Fitting a Helical Minibinder to a Bacterial HD Domain-Containing Protein

A surface that mixes exposed hydrophobic side chains with charged ones poses a double problem: a binder must cover the greasy patches without stranding the charges beside them. The site considered here, on a bacterial HD domain-containing protein, set a leucine among the acidic residues of a helix, with a phenylalanine-bearing loop and two basic residues nearby.

Target sequence: MSDYILTYSKEHFSPINPKEKSININDIAHSLSLMCRANGHIKNFFSVAQHSINCAKEAKERNYSKKVQLACLLHDGSEAYLADITRPVKKHLEHYLGFEKNLQNAIYKKFLPENLSEEEKLQVNSVDDCMLYHEFIALLGEKLFNTEPEIKSNPSFEFVDFNKVESEFLSIFKELTNA

Starting minibinder, 74 residues: SEEEFRSLMDMIEILLDMLQNLFSPGNPELQDIERRYRDLKRRAPRMSSRDKIRVGREVVAQGKALIQEAKRAQ

Predicted complex (target, then binder):
């Protein structure tokens, strides 16, 4: 079968039929820290991992639960295996959207203490929209929405060494899973 | 339950924040959700738990549908 990729941790992983036991946080952190947002059309390298860290920090400043903070950190985790496809293309890829949803559910099932409630899903989406808006201004110089979403954190969009981003991602993950 | 109603109200507030970013202030569908939220909030102390949860769920469903419509158009 050619369904498998070889991950950083040397796991033979099927992105379209994911096994929860094969999902590895170190693979996610490593892969996402090397993946540039927006297909690289931004003014400087800014990774999916940096975006995920910023989302987790915003959820924290909004006083959302540790579960929601962890969900924010991991909300793009499937992209470690499926890539970060731009929205104008992705919305037309029905099979990919199905694979993405299935894999993201598997990641959440492995790492979250319990399923997200509908309110918690909205909290994650609200944080993601907020960070996306501020990323667009900082990295593309464009307003994504007519109204600026309220932000509680103070994110940075400067370049950060890949290994420092990976380490910070893992540090936040450890903090959120130990309590 | 009172906890379920509180969660529904929190959800409506999140939905309104998201919708206010996506639509102009004069959008009639957004205005309708805003009006229903204000009415529910004002009337809830005099409503049964069953009735306020039912209305809360209706407003949440309305907000989710409008979000989906806006995101398809993007």
């Amino acid at each position: 079968m050619s369904d498998y990729i070889l991950t950083y941790s040397k796991e033979h992983f099927s992105p379209i039929n994911p096994k929860e036991k094969s999902i590895n946080i170190n693979d996610i952190a490593h892969s996402l820290s090397l993946m540039c947002r927006a297909n690289g059309h931004i003014k400087n390298f800014f990774s999916v991992a940096q975006h995920s860290i910023n989302c987790a920090k915003e959820a924290k400043e909004r006083n959302y639960s540790k579960k929601v903070q962890l969900a924010c950190l991991l909300h793009d985790g499937s992209e470690a295996y499926l890539a970060d496809i731009t929205r104008p293309v992705k919305k037309h890829l029905e099979h990919y959207l199905g694979f993405e949803k299935n894999l993201q559910n598997a990641i959440y099932k492995k790492f979250l203490p319990e399923n997200l409630s509908e309110e918690e899903k909205l909290q994650v989406n609200s944080v993601d929209d907020c960070m996306l808006y501020h990323e667009f201004i900082a990295l593309l110089g464009e307003k994504l929405f007519n109204t600026e979403p309220e932000i509680k954190s103070n994110p940075s969009f400067e370049f950060v060494d890949f290994n420092k981003v990976e380490s910070e991602f893992l540090s936040i993950f450890k903090e959120l899973t130990n309590a | 339950s009172e906890e379920e109603f509180r969660s529904l109200m929190d959800m409506i507030e999140i939905l309104l924040d998201m919708l206010q970013n996506l639509f102009s202030p004069g959008n009639p569908e957004l205005q309708d959700i805003e009006r229903r939220y204000r009415d529910l909030k004002r009337r809830a102390p005099r409503m049964s738990s069953r009735d306020k949860i039912r209305v809360g769920r209706e407003v949440v469903a309305q907000g989710k549908a409008l979000i989906q419509e806006a995101k398809r158009a993007q």

Every structure and binding outcome below came from computation, not measurement.

In the starting model, the binder's first helix lay against target residues E118, E119, L122, N125 and S126 and reached the target loop at F145 and P149. From its third helix, K64 and K71 formed salt bridges with target E118 and D129, respectively. Each step made one or more replacements in the current lead, meaning the best binder design up to that point.

Step 1 was M18->H, at a first-helix methionine that rested against target N125 and S126. The prediction was that this variant might well bind less tightly than the current lead. No reliable bound arrangement emerged, but a rigid, polar ring was probably a poor substitute for a flexible, nonpolar chain. Methionine stayed.

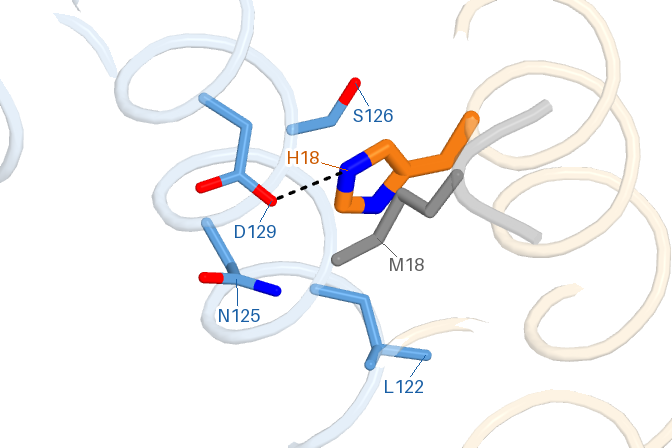
M18->H near target L122, N125, S126 and D129, with the old side chain gray, the new one orange and target residues blue. These views use one predicted model apiece and draw its polar contacts as dashes; only those that persist from model to model count as bonds in the text.

Step 2, R72->I, replaced a third-helix arginine that only grazed target K91. Introduced into the binder, it left the predicted affinity about the same. Isoleucine made equally little contact, which suggested that neither side chain contributed much, and the replacement was not kept.

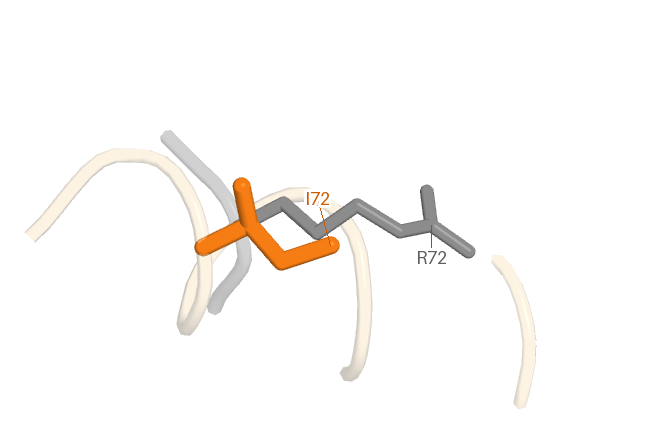
R72->I, with no target residue close enough to be drawn.

Step 3, L15->V, shortened a first-helix side chain that leaned on target L122. With it applied, binding was expected to persist essentially unchanged. Valine still reached that leucine, so a smaller aliphatic group seemed sufficient. The current lead retained L15.

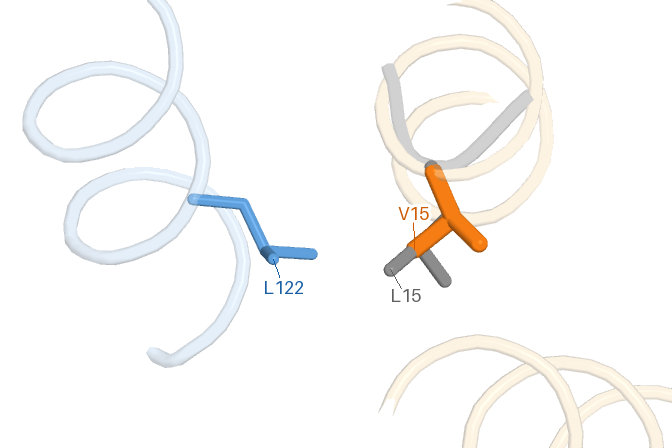
L15->V beside target L122.

Step 4 combined N21->V + R72->N. The first-helix asparagine lay against target F145 and P149, while the arginine skimmed target K91. Of the current lead and this variant, neither was predicted to be the better binder. V21 touched the same loop residues and N72 remained peripheral, consistent with an interface that had changed little. Neither was adopted.

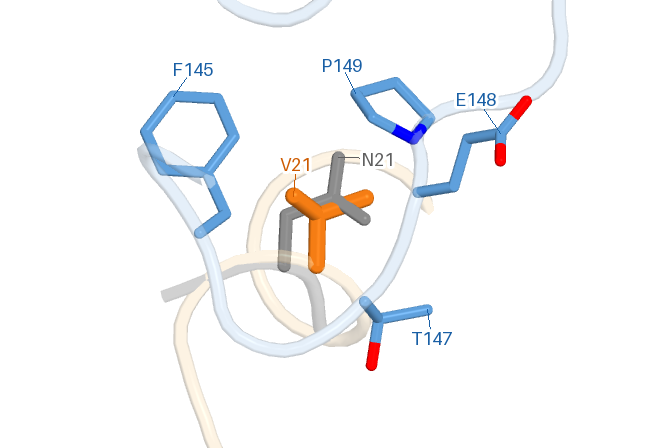
N21->V beside target F145, T147, E148 and P149.

Step 5, F23->L, altered a loop residue just past the binder's first helix that had no lasting contact with the target. Compared with the current lead, the variant showed a gain in predicted affinity. Leucine made no steady contact either, so the contacts did not explain the result. L23 was carried forward.

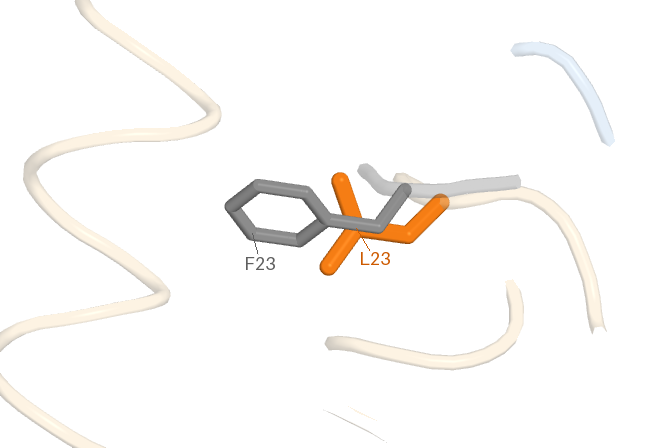
F23->L, with no target residue near enough to be shown.

Step 6, I14->F, introduced an aromatic ring where a first-helix isoleucine met target L122. Against the target, the variant was predicted to perform far worse than the current lead. It could not be placed with confidence; plausibly the ring was too bulky for the space between the two helices. Isoleucine was retained.

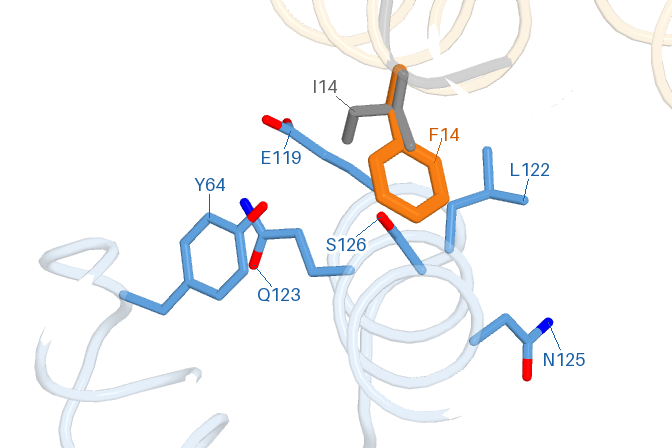
I14->F laid onto the earlier design's pose, near target Y64, E119, L122, Q123, N125 and S126.

Step 7, M18->R, returned to the methionine covering target N125 and S126. Taken alone, this replacement gave a variant modelled to bind far less tightly than the current lead. Its placement was uncertain, and it was dropped. Arginine is flexible, so rigidity could not account for both results here; added polarity and bulk, shared with histidine, offered a likelier explanation.

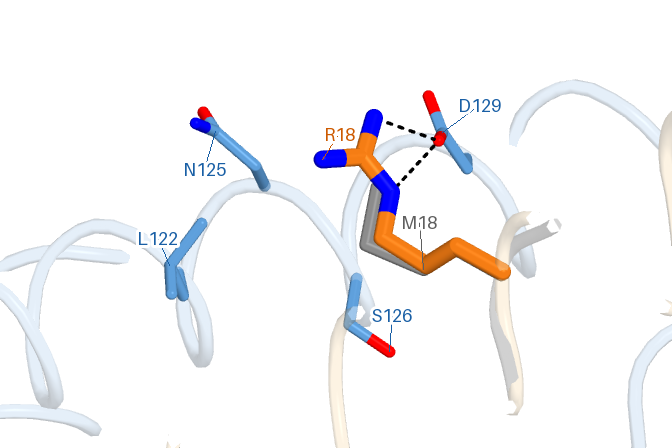
M18->R near target L122, N125, S126 and D129.

Step 8, M11->Y, changed a first-helix methionine nestled among target E118, E119 and L122. Once it was introduced, the computed affinity was severely compromised. No dependable complex was obtained, and methionine stayed. A slender chain could presumably fit between the leucine and the glutamates' carbon stems where a broad ring could not.

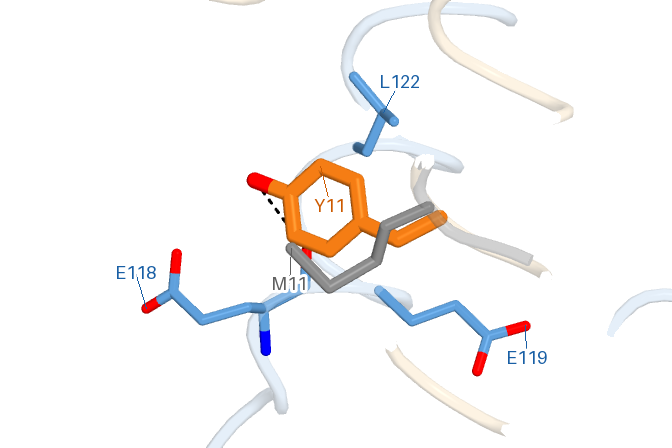
M11->Y among target E118, E119 and L122.

Step 9 paired M11->Q + N21->H. In the current lead, M11 touched target E118, E119 and L122, while N21 touched target P149 and shared a backbone-to-backbone hydrogen bond with target T147. With both replacements applied, binding was expected to weaken. Q11 kept the methionine's neighbours. H21 lay against target F145 and P149, hydrogen-bonded to target T147 and made a backbone-to-backbone bond with target N146. Burying glutamine's polar amide may have been costly, but the two effects could not be separated, and the pair was set aside.

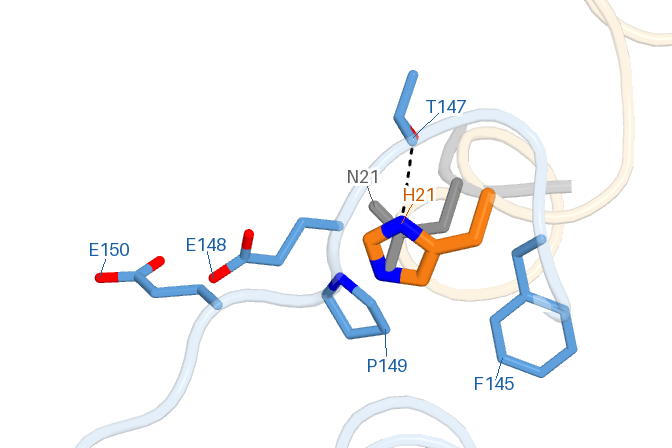
N21->H beside target F145, T147, E148, P149 and E150.

Step 10, M11->L, put another hydrophobic residue in place of the methionine contacting target E118, E119 and L122. Of the two designs, the current lead was by far the better predicted binder. The discarded variant had no trustworthy bound structure. Hydrophobicity alone was apparently insufficient, perhaps because leucine is shorter and branches where methionine remains slim.

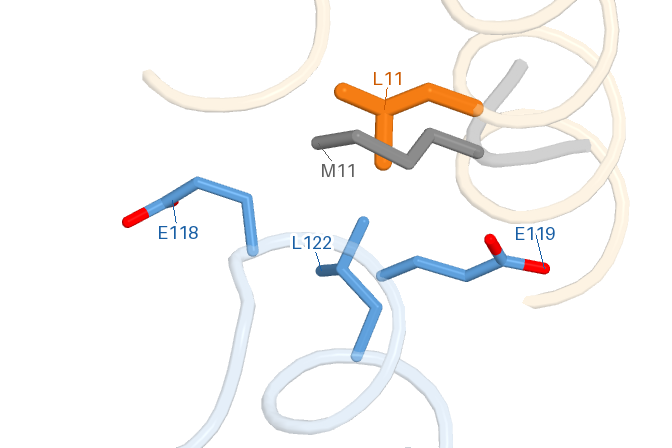
M11->L among target E118, E119 and L122.

Step 11, L15->F, enlarged the binder leucine resting on target L122. Relative to the current lead, the variant showed a large loss of predicted affinity. It found no well-defined position on the target and was not kept. Since valine had been tolerated, the position seemed to accept a smaller side chain more readily than an aromatic one.

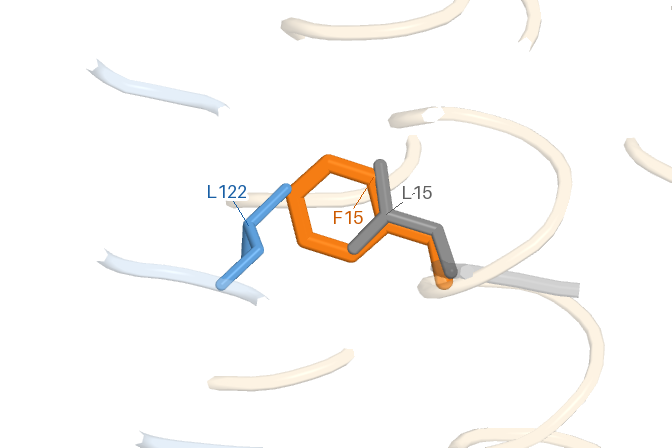
L15->F beside target L122.

Step 12, K71->G, removed the third-helix side chain that formed a salt bridge with target D129. In the prediction, the variant performed far worse than the current lead. No reliable complex was available to inspect, but glycine cannot supply the charge and also tends to destabilize helices. Either could have mattered, and lysine stayed.

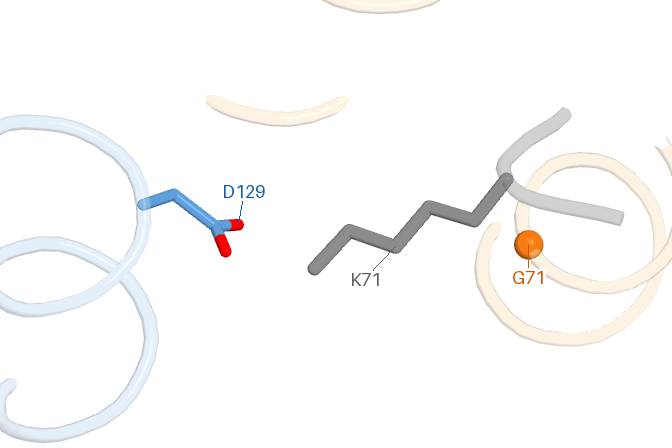
K71->G near target D129.

Step 13, M11->N, placed a short amide where methionine had met target E118, E119 and L122. On its own, it was predicted to make the binder hold far less tightly than the current lead. The bound arrangement was unresolved, and M11 remained. Of the alternatives here, only glutamine, tested alongside H21, had preserved the modelled contacts, suggesting a need for methionine's reach and flexibility.

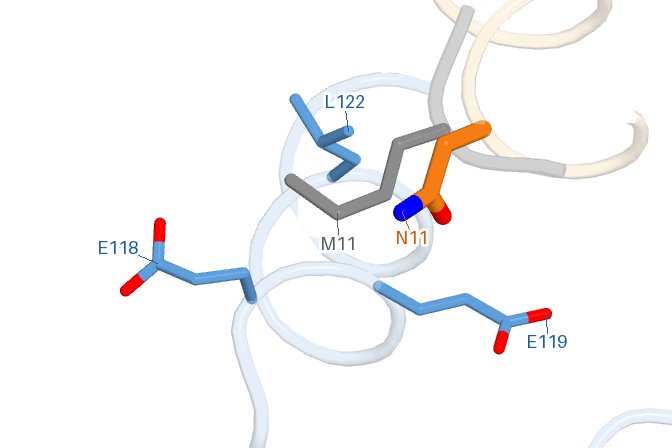
M11->N among target E118, E119 and L122.

Step 14, L22->R, changed a leucine at the end of the first helix that touched target F145 and made a backbone hydrogen bond to target N146. Introduced into the binder, it greatly improved the computed affinity. Arginine still lay against target F145 and added a salt bridge with target D129, although the backbone bond was no longer seen. Binder N21 also settled against target T147. Arginine's carbon stem probably did the leucine's work while its charged tip reached the carboxylate. R22 joined L23 in the current lead.

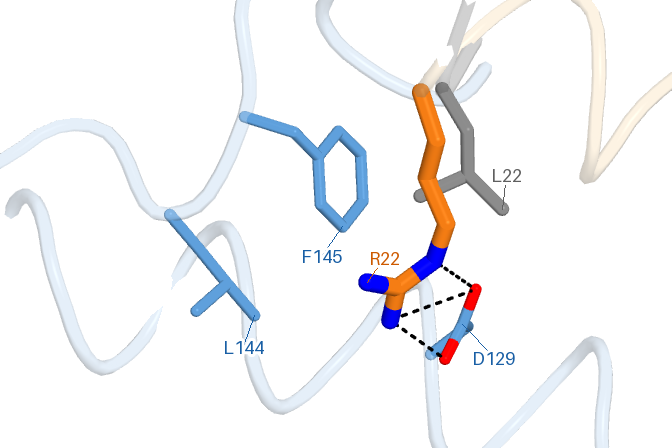
L22->R near target D129, L144 and F145.

Step 15 combined L15->M + R22->V, replacing the leucine on target L122 and the arginine spanning target D129 and F145. With both applied, binding was expected to weaken sharply. M15 still touched target L122 and V22 still touched target F145, but the salt bridge disappeared, as did the packing of binder N21 against target T147. The preceding step made the missing arginine a likely cause, though a contribution from M15 could not be excluded. Neither was kept.

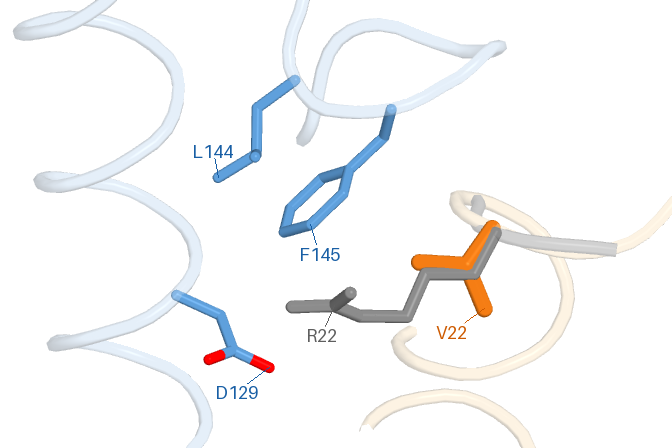
R22->V near target D129, L144 and F145.

Step 16 reversed two charges with D10->R + R72->D. The first-helix aspartate sat against the likewise negative target E119, and the arginine scarcely reached target K91. Between the current lead and the variant, the better predicted binder was the variant. R10 formed a salt bridge with target E119, while D72 formed one with target R87 and made a backbone hydrogen bond to target K91. Matching opposite charges probably helped, but neither replacement was tested alone. Both were carried forward.

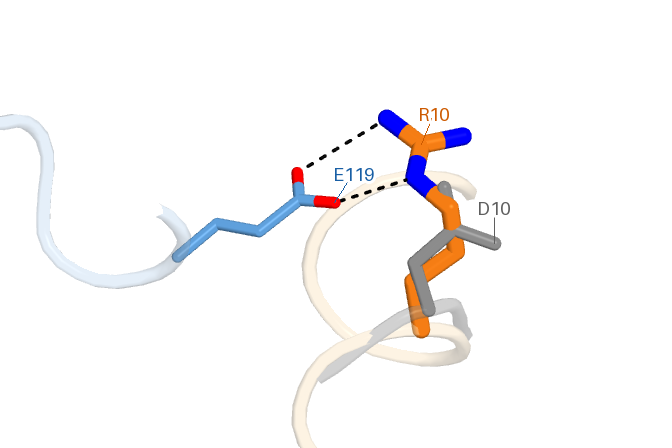
D10->R beside target E119.

Step 17, R22->N, shortened and neutralized the side chain engaging target D129 and F145. In comparison with the current lead, this binder showed a loss of predicted affinity. N22 still touched the phenylalanine but made no salt bridge. Binder M18 also lost a contact with target D129, and binder D72 lost its bridge to target R87. The arginine, which was retained, may therefore have helped seat the wider interface.

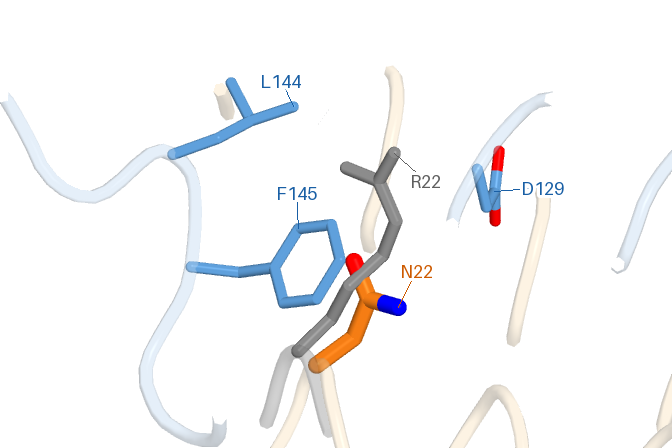
R22->N near target D129, L144 and F145.

Step 18 combined I14->L + R22->N, changing the isoleucine on target L122 and the arginine on target D129 and F145. Against the target, the variant was predicted to perform worse than the current lead. L14 touched target L122 and Q123, while N22 kept only target F145. Binder M18 lost contact with target D129, and binder N21 lost both its packing and its backbone bond with target T147. Because R22->N had been unfavorable alone, it may have sufficed to explain the decline, leaving the effect of L14 uncertain. The pair was not adopted.

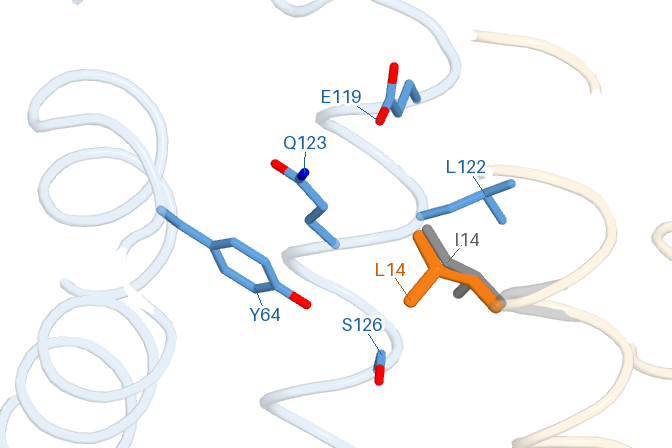
I14->L near target Y64, E119, L122, Q123 and S126.

The best design overall was that of step 16, carrying D10->R + L22->R + F23->L + R72->D. Its interface was modelled with confidence, and it was predicted to bind far better than the start.

Final sequence: SEEEFRSLMRMIEILLDMLQNRLSPGNPELQDIERRYRDLKRRAPRMSSRDKIRVGREVVAQGKALIQEAKDAQ

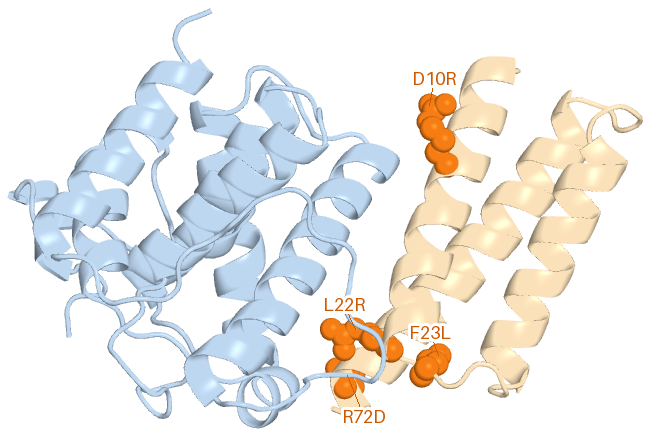
The whole final complex, with the target pale blue, the binder pale orange and the side chains that differ from the start as orange spheres.

For this target, the predictions favored a nonaromatic, hydrophobic face on the binder's first helix: methionine at 11 and compact aliphatic residues at 14 and 15 around target L122, with methionine at 18 over target N125, S126 and D129. Around that face they favored complementary charges, most clearly lysine at 71 and arginine at 22, both paired with target D129, the arginine also covering target F145. The preferred model further matched binder R10, K64 and D72 with target E119, E118 and R87, respectively, and held binder N21 against the target loop. Leucine was favored at 23 for reasons the contacts left open. The changes to avoid, on these predictions, were aromatic rings at 11, 14 or 15, shorter side chains at 11, bulky polar residues at 18, and replacements that gave up either salt bridge to target D129.